# Design review: an antibody Fv against a bacterial acyl carrier protein

## The starting design and how it sits

The target is a bacterial acyl carrier protein, and the binder is an antibody Fv.

Target sequence: MNRDQIRSKIAELLGDITDNDDLALTDETTADDVDGWDSVNHVKLIVALESALKIRFDSDEITAPDNVGALVDLIAEKLPSA

Starting design: VH: QVQLQQSGAELVRPGTSVKISCKASGYDFELLRTGWVKQRPGHGLEWIGDILAFIDDTNYNEKFKGKATLTADTSSSTAYMQLSSLTSEDSAVYFCATGYYFYGYWGQGTTLTVSS VL: DIQMTQSSSSFSVSLGDRTTITCKASEDVGSFLAWFQQKPGNAPRLLISGVSNLQTGVPSRFSGSGSGKDYTLSITSLQTEDVATYYCQQSKSWSVTFGGGTKLEIK

Modelled complex:
Amino acid sequence: MNRDQIRSKIAELLGDITDNDDLALTDETTADDVDGWDSVNHVKLIVALESALKIRFDSDEITAPDNVGALVDLIAEKLPSA
Amino acid sequence: QVQLQQSGAELVRPGTSVKISCKASGYDFELLRTGWVKQRPGHGLEWIGDILAFIDDTNYNEKFKGKATLTADTSSSTAYMQLSSLTSEDSAVYFCATGYYFYGYWGQGTTLTVSS
Amino acid sequence: DIQMTQSSSSFSVSLGDRTTITCKASEDVGSFLAWFQQKPGNAPRLLISGVSNLQTGVPSRFSGSGSGKDYTLSITSLQTEDVATYYCQQSKSWSVTFGGGTKLEIK
């Protein structure tokens, strides 16, 4: 998956969790920029990403990304090279 | 105070089905996987599968596909394992367990005896 | 599946002695390795997570080490309450596996 595909997966899952059907994200988007992206829904997003992509986050990685771009980079490191 | 409370011992006939429950308390049940483990007398631990209730996601040990069915009810914070087409090989203690990466908390175990 | 092998099924060890229990993985499991203690009639108890992190309430005579495919649980100054079966577990894959167990007995 390339960066755009990873970001689209994050938007899809986060949109489902926060009930935002047309959620649009950029690399600079933070949790504060998205209504409903609180700490509980962040954990829901992380567990959904792990299941959908079959990847594992370390416990310190769950809160480490500051924005969507950083989360995309972390996911890309865990996916097989394409 | 995380706690997993399993349903009581079962004595059943071959060819029937059984459903074992695992009621969770003290944590957010839907956000942690609940795993199931089989242990026959004098044998080691054998992983059956797990379930994440939030998205109804399951993983199964290939050996137990068709034998075990895992479900969960978020409203009651309870995980279930159904075992079908029971034989004497299914006689064992069954544990539920939870934790983010490692099973830090375990149920007390449910003894299943399939009498022939 | 990642297979976990504990080469010894049982040890007899004297009180106060040091012992080690080994676990070999068929693939590199990194930090996704744990050790459990189980006494008859009880559920397993998590002793060590992430290769070397002692759980709350676990005596400091227990330690874990290893990397790649080879992992070790060490018990120094063995006590009578350490008589149990010990299991390793990998959780790197989405199909969790346990080692076959090592039963520790007192001479």

The structures here are models, so every effect on binding is a prediction rather than a measurement. Heavy- and light-chain residues carry the prefixes H: and L:, while unprefixed residues belong to the target. Numbering is sequential along each chain and follows no antibody scheme.

The Fv sits across a target helix and the loop that follows it. On the helix, H:Leu31 of CDR-H1 rests against Lys44, and H:Arg33 hydrogen-bonds to Ser51. In CDR-H2, H:Leu52 contacts Val47, while H:Phe54 spreads over Ile17, Lys44, Val47 and Ala48. From CDR-H3, H:Tyr100 meets Val47 and Ile62, and H:Tyr101 hydrogen-bonds to the backbone of Phe57.

The light chain mostly faces the loop. L:Phe32 lies against Arg56, the backbone of L:Ser91 hydrogen-bonds to the same arginine, and L:Trp94 covers Glu50, Lys54 and Arg56.

Each round makes one or more replacements in the incumbent, the best design so far, and is judged against it.

## CDR-H2 and the helix around Val47

Round 1 makes the replacement H:Leu52→Thr, where the leucine leans on Val47. Predicted binding is about the same, and the starting design stays. Threonine only grazes Val47. H:Arg33 trades its Ser51 hydrogen bond for a salt bridge with Glu50, and the L:Ser93 backbone bonds to Arg56. These polar contacts may offset the reduced packing.

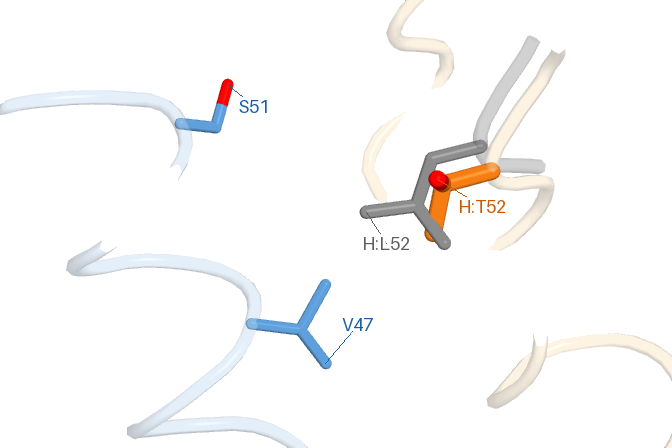
H:Leu52→Thr is shown with Val47 and Ser51, with the old side chain gray, the new one orange and target residues blue, as in all close-ups. Each close-up shows one of several predicted models, with close polar atoms joined by dashes; the text follows the consensus of the predictions, so the two can differ.

Round 2 tries H:Phe54→Glu, replacing the ring that covers Ile17, Lys44, Val47 and Ala48. The variant is predicted to bind more weakly and is set aside. The model cannot place it reliably, so there are no new contacts to read. Although Lys44 offers an opposite charge, this patch is mostly hydrocarbon, and a carboxylate would probably be costly to bury there.

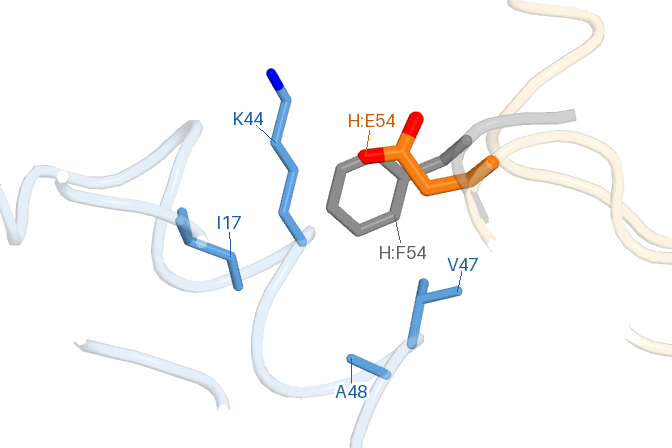
H:Phe54→Glu is shown with Ile17, Lys44, Val47 and Ala48.

Round 3 combines H:Leu52→Tyr + H:Phe54→Pro + H:Tyr100→Leu. All three original residues touch Val47, with the phenylalanine also covering its surrounding patch and the tyrosine reaching Ile62. No clear change in binding is predicted, so the incumbent holds. Proline makes no lasting contact, H:Leu100 merely brushes Val47 and Ile62, and L:Phe32 leaves Arg56. However, H:Tyr52 extends across Val47, Ala48 and Ser51, and H:Leu31 picks up Val43. The larger residue at H:52 may cover for its neighbor, though the individual effects cannot be separated.

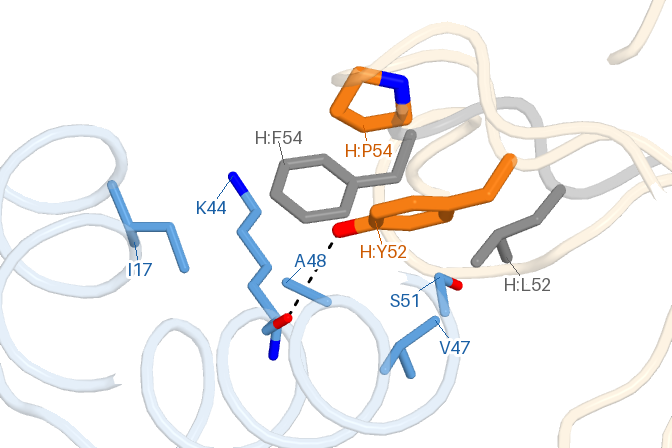
H:Leu52→Tyr and H:Phe54→Pro are shown with Ile17, Lys44, Val47, Ala48 and Ser51.

Round 4 tests H:Phe54→Leu, again removing the ring from Ile17, Lys44, Val47 and Ala48. This design is predicted to bind more tightly and becomes the incumbent. Leucine gives up Ile17 but keeps the rest of the patch. H:Glu30 gains a salt bridge with Lys44, and H:Tyr101 exchanges its Phe57 backbone bond for packing against Arg56. A smaller hydrophobic side chain plausibly lets the Fv settle differently on the helix while still covering its nonpolar face.

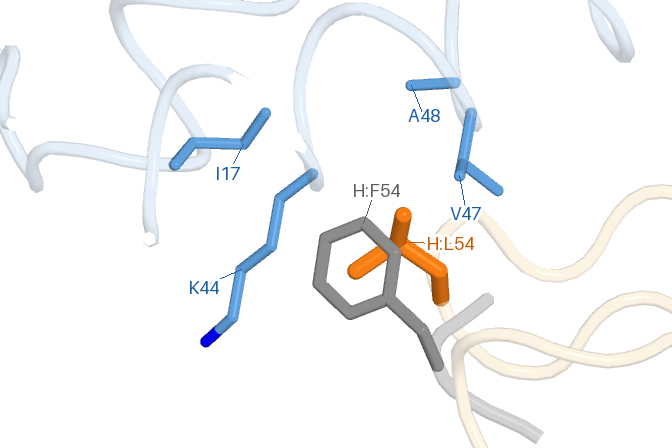
H:Phe54→Leu is shown with Ile17, Lys44, Val47 and Ala48.

## Along the helix from Lys44 to Ala52

Round 5 introduces H:Leu31→Asn. In the incumbent, this leucine lies against Lys44 and Val47. Weaker binding is predicted, and the leucine is kept. No dependable pose emerges for the variant. Asparagine is similar in size but polar, so it is probably a poor partner for valine and the hydrocarbon stem of lysine.

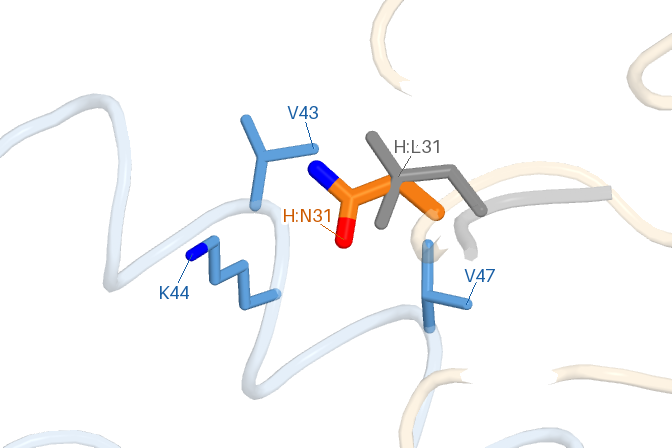
H:Leu31→Asn is shown with Val43, Lys44 and Val47.

In round 6, H:Tyr100→Asn replaces a tyrosine that now hydrogen-bonds to Glu50. The variant is predicted to bind about as tightly as the incumbent and is not adopted. Asparagine makes a backbone hydrogen bond with Arg56, while H:Tyr101 takes over Glu50 through both packing and a hydrogen bond. H:Arg33 also loses its close approach to the like-charged Lys54. In this background, the rearranged contacts appear to make up for the missing tyrosine.

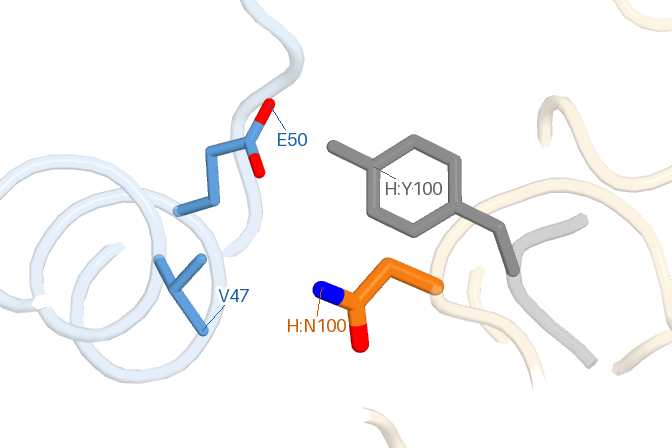
H:Tyr100→Asn is shown with Val47 and Glu50.

Round 7 makes H:Ile55→Gln, at a CDR-H2 residue nestled against Ala48, Ser51 and Ala52. The prediction is for weaker binding, so isoleucine stays. The variant's placement is too uncertain to interpret. These small target side chains leave a shallow, largely nonpolar surface, which likely suits a branched hydrocarbon better than a flexible amide.

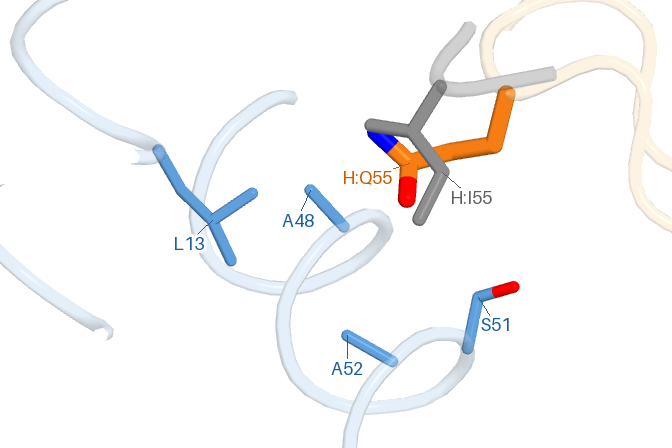
H:Ile55→Gln is shown with Leu13, Ala48, Ser51 and Ala52.

Round 8 applies H:Glu30→Leu to the residue that forms the salt bridge with Lys44. Predicted binding hardly moves, leaving the incumbent in place. Leucine makes only glancing contact with the lysine. The bridge therefore seems to add little, as is common for ion pairs that compete with water.

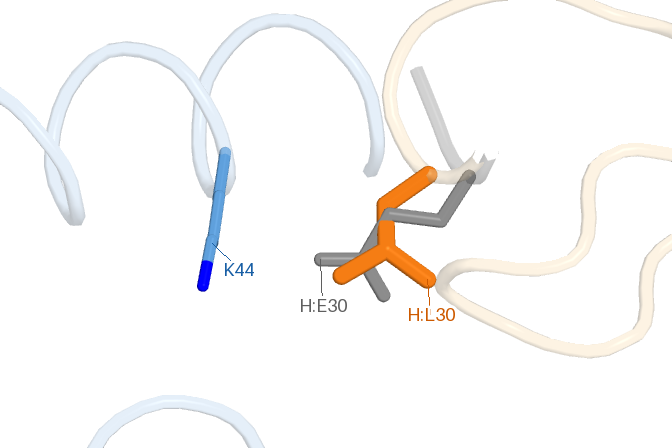
H:Glu30→Leu is shown with Lys44.

## The loop from Lys54 to Phe57

Round 9 joins H:Asn59→Trp + H:Tyr101→Gln + L:Lys92→Glu. The asparagine hydrogen-bonds to Lys54, the tyrosine lies along Arg56, and the lysine just skims that arginine. Together they are predicted to weaken binding, and none is kept. The model finds no trustworthy arrangement for the complex. Losing the ring beside Arg56 or putting a bulky indole in place of a small hydrogen-bonding residue could each hurt, but this round cannot distinguish them.

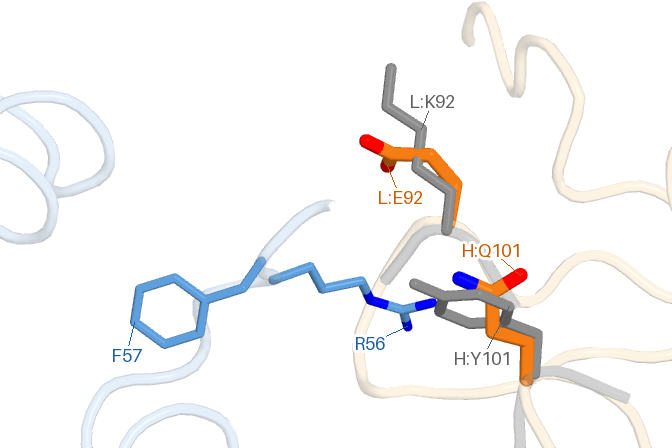
H:Tyr101→Gln and L:Lys92→Glu are shown with Arg56 and Phe57, with the variant laid onto the earlier design's pose.

Round 10 brings H:Arg33→Tyr + L:Phe32→Tyr + L:Trp94→Phe. The arginine bonds to Ser51 but sits near the positive Lys54, and the phenylalanine contacts Arg56. The tryptophan covers Glu50, Ser51, Lys54 and Arg56 and hydrogen-bonds to the Lys54 backbone. Tighter binding is predicted, and all three replacements enter the incumbent.

H:Tyr33 touches Ser51 only lightly, and L:Tyr32 keeps the contact with Arg56. L:Phe94 gives up Ser51 and the backbone bond but adds Ile55, while H:Tyr100 gains packing against Val47 and Glu50. Relief of charge repulsion and a better fit for the smaller ring are both plausible, but no replacement can be credited alone.

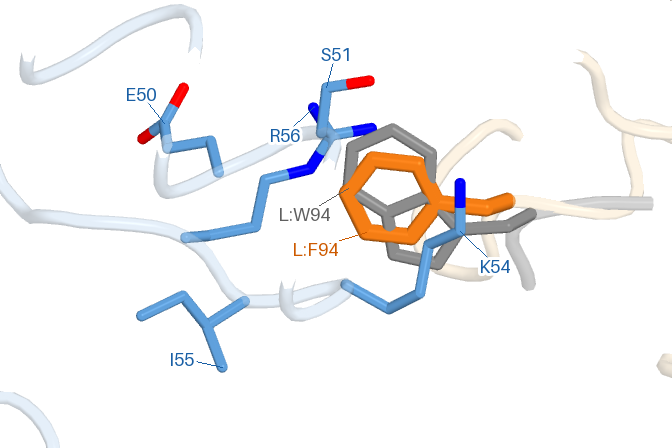
L:Trp94→Phe is shown with Glu50, Ser51, Lys54, Ile55 and Arg56.

Round 11 tries H:Leu54→Phe + H:Tyr100→Arg + L:Phe94→Trp. The leucine covers Lys44, Val47 and Ala48, the tyrosine contacts Val47 and bonds to Glu50, and the phenylalanine spans Glu50, Lys54, Ile55 and Arg56. This combination is predicted to bind more weakly and is dropped.

H:Arg100 forms a salt bridge with Glu50, and H:Tyr101, L:Tyr32 and L:Trp94 all gain hydrogen bonds. Yet H:Phe54 now touches only Ile17 and Lys44, L:Trp94 misses Ile55 and Arg56, H:Ile55 leaves Ala52, and the H:Glu30 bridge breaks. For the set as a whole, the new polar contacts apparently fail to repay the lost packing.

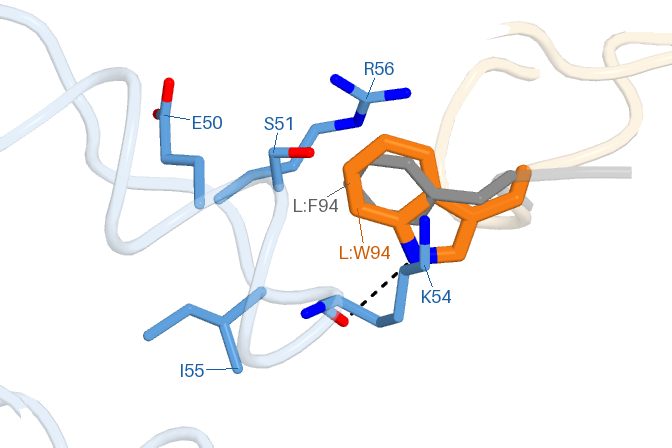
L:Phe94→Trp is shown with Glu50, Ser51, Lys54, Ile55 and Arg56.

## CDR-H2 beside Ala52

Round 12 makes H:Asp56→Gly, at a position with no persistent target contact. The design is predicted to bind more tightly and takes over as incumbent. Glycine makes no lasting contact either, but neighboring H:Asp57 gains a hydrogen bond to the Ala52 backbone and loses a salt bridge with Lys54. The H:Glu30 bridge to Lys44 and the contact between H:Ile55 and Ser51 also disappear. These changes do not readily explain the gain. Glycine's backbone freedom may let the loop adopt a more comfortable shape.

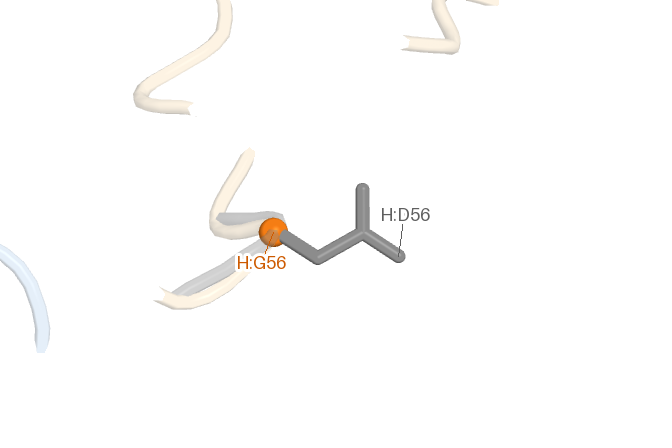
H:Asp56→Gly is shown with no target residue close enough to be drawn.

## CDR-H3 and the neighboring light-chain loops

Round 13 combines H:Tyr100→Ser + H:Tyr101→Glu + L:Ser93→Glu. H:Tyr100 rests against Val47 and Glu50 and hydrogen-bonds to the latter, H:Tyr101 lies along Arg56, and L:Ser93 grazes that arginine. The variant is predicted to bind far more weakly and is discarded. None of the new residues holds a target contact, even with the positive Arg56 available to the glutamates. H:Asp57 loses its Ala52 bond, while contacts return at Lys44 and Ser51. Removing both rings is the likely cost, although the replacements are confounded here.

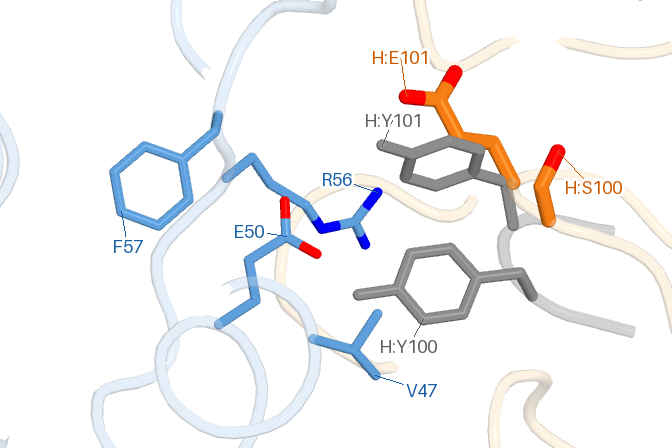
H:Tyr100→Ser and H:Tyr101→Glu are shown with Val47, Glu50, Arg56 and Phe57.

Round 14 tests L:Gln55→Glu in CDR-L2, where the glutamine has no regular contact with the target. Predicted binding is essentially unchanged, and the incumbent stands. Glutamate also stays clear of the target, so its charge presumably has little to act on.

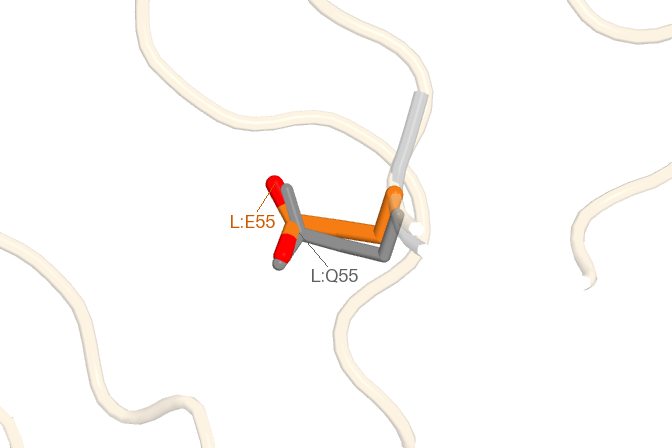
L:Gln55→Glu is shown with no target residue near enough to appear.

Round 15 takes H:Tyr100→Ser alone, removing the ring from Val47 and Glu50 along with its hydrogen bond. Much weaker binding is predicted, so the tyrosine remains. Serine makes no sustained contact, and new bonds from H:Tyr101 to Glu50 and from H:Tyr33 to Ser51 do not compensate. Asparagine was tolerated in round 6, but it kept a target contact, and the tyrosine it replaced had yet to gain its packing against Val47 and Glu50. The position seems to matter more in the present arrangement.

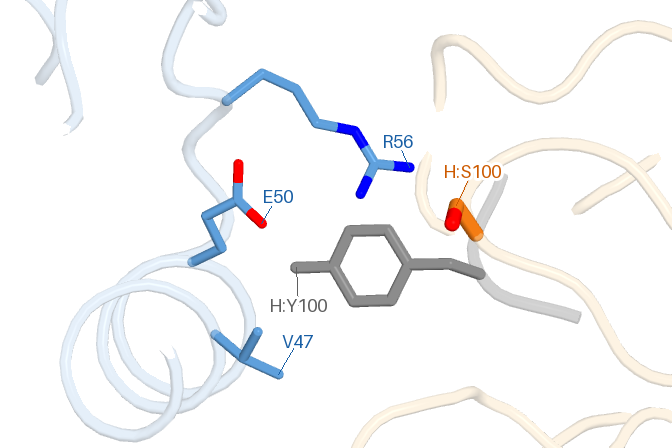
H:Tyr100→Ser is shown with Val47, Glu50 and Arg56.

Round 16 makes H:Tyr100→Ser + L:Ser31→Tyr + L:Gln55→Glu. Of the original residues, only the tyrosine engages the target, at Val47 and Glu50. This variant too is predicted to bind far more weakly and is not retained. None of the new side chains settles on the target. H:Tyr101 bonds to Glu50 and the Phe57 backbone, H:Asp57 meets Ser51, and H:Ile55 slips off Ala52. Given round 15, the serine is enough to account for the loss, and the light-chain replacements offer no evident rescue.

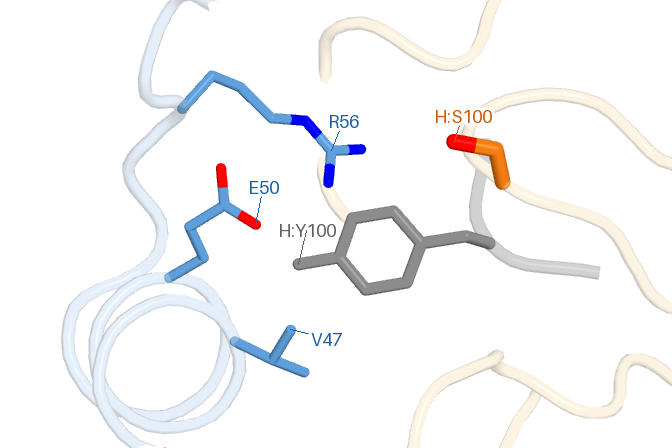
H:Tyr100→Ser, one of this round's replacements, is shown with Val47, Glu50 and Arg56.

Round 17 tests H:Tyr101→Glu by itself, replacing the ring that lies along Arg56. Binding is predicted to be far weaker, and the incumbent is unchanged. Glutamate forms no stable contact with the target, and H:Tyr100 loses its hold on both Val47 and Glu50. New polar contacts to Lys44, Ser51 and Arg56 from other residues do not make up for this. The ring may both cover the arginine and support its neighbor, while an acid here could be repelled by Glu50.

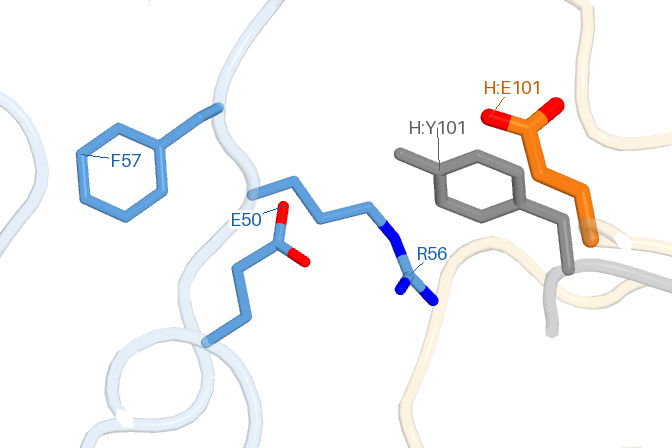
H:Tyr101→Glu is shown with Glu50, Arg56 and Phe57.

## The resulting design

The best design is the incumbent from round 12, carrying H:Phe54→Leu + H:Arg33→Tyr + L:Phe32→Tyr + L:Trp94→Phe + H:Asp56→Gly. It is predicted to bind far more tightly than the start, although confidence in its modeled interface is only moderate.

Final design: VH: QVQLQQSGAELVRPGTSVKISCKASGYDFELLYTGWVKQRPGHGLEWIGDILALIGDTNYNEKFKGKATLTADTSSSTAYMQLSSLTSEDSAVYFCATGYYFYGYWGQGTTLTVSS VL: DIQMTQSSSSFSVSLGDRTTITCKASEDVGSYLAWFQQKPGNAPRLLISGVSNLQTGVPSRFSGSGSGKDYTLSITSLQTEDVATYYCQQSKSFSVTFGGGTKLEIK

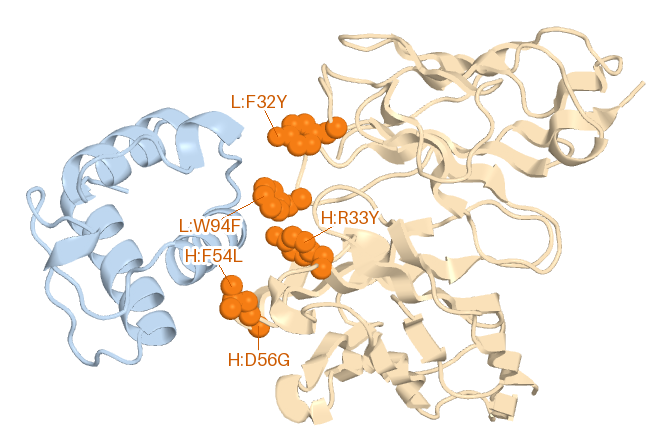
The whole final complex is shown with the target pale blue, the binder pale orange and the side chains that differ from the start as orange spheres.

## What this target wants from a binder

On the helix from Lys44 to Ala52, the predictions favor medium-sized aliphatic side chains: leucine at H:31, leucine over phenylalanine at H:54, and isoleucine at H:55. The polar or charged single replacements tried at these positions all weaken predicted binding. H:52 is more forgiving, and the salt bridge from H:30 appears dispensable.

Around Val47, Glu50 and Arg56, the predictions favor tyrosines at H:100 and H:101. Serine at the first or glutamate at the second is especially costly. Tyrosine at H:33, tyrosine at L:32 and phenylalanine at L:94 are favored as a set, which covers the target loop and removes a positive charge from beside Lys54.

Glycine is preferred at H:56, probably for loop shape. The modeled interface also holds hydrogen bonds from H:Asp57 to Ser51 and Ala52, from H:Asn59 to Lys54, and from the L:Ser91 backbone to Arg56, though none is tested alone. Overall, the predictions favor keeping close hydrophobic and aromatic packing, and they argue against trading it for a charge merely because the target has an opposite one nearby.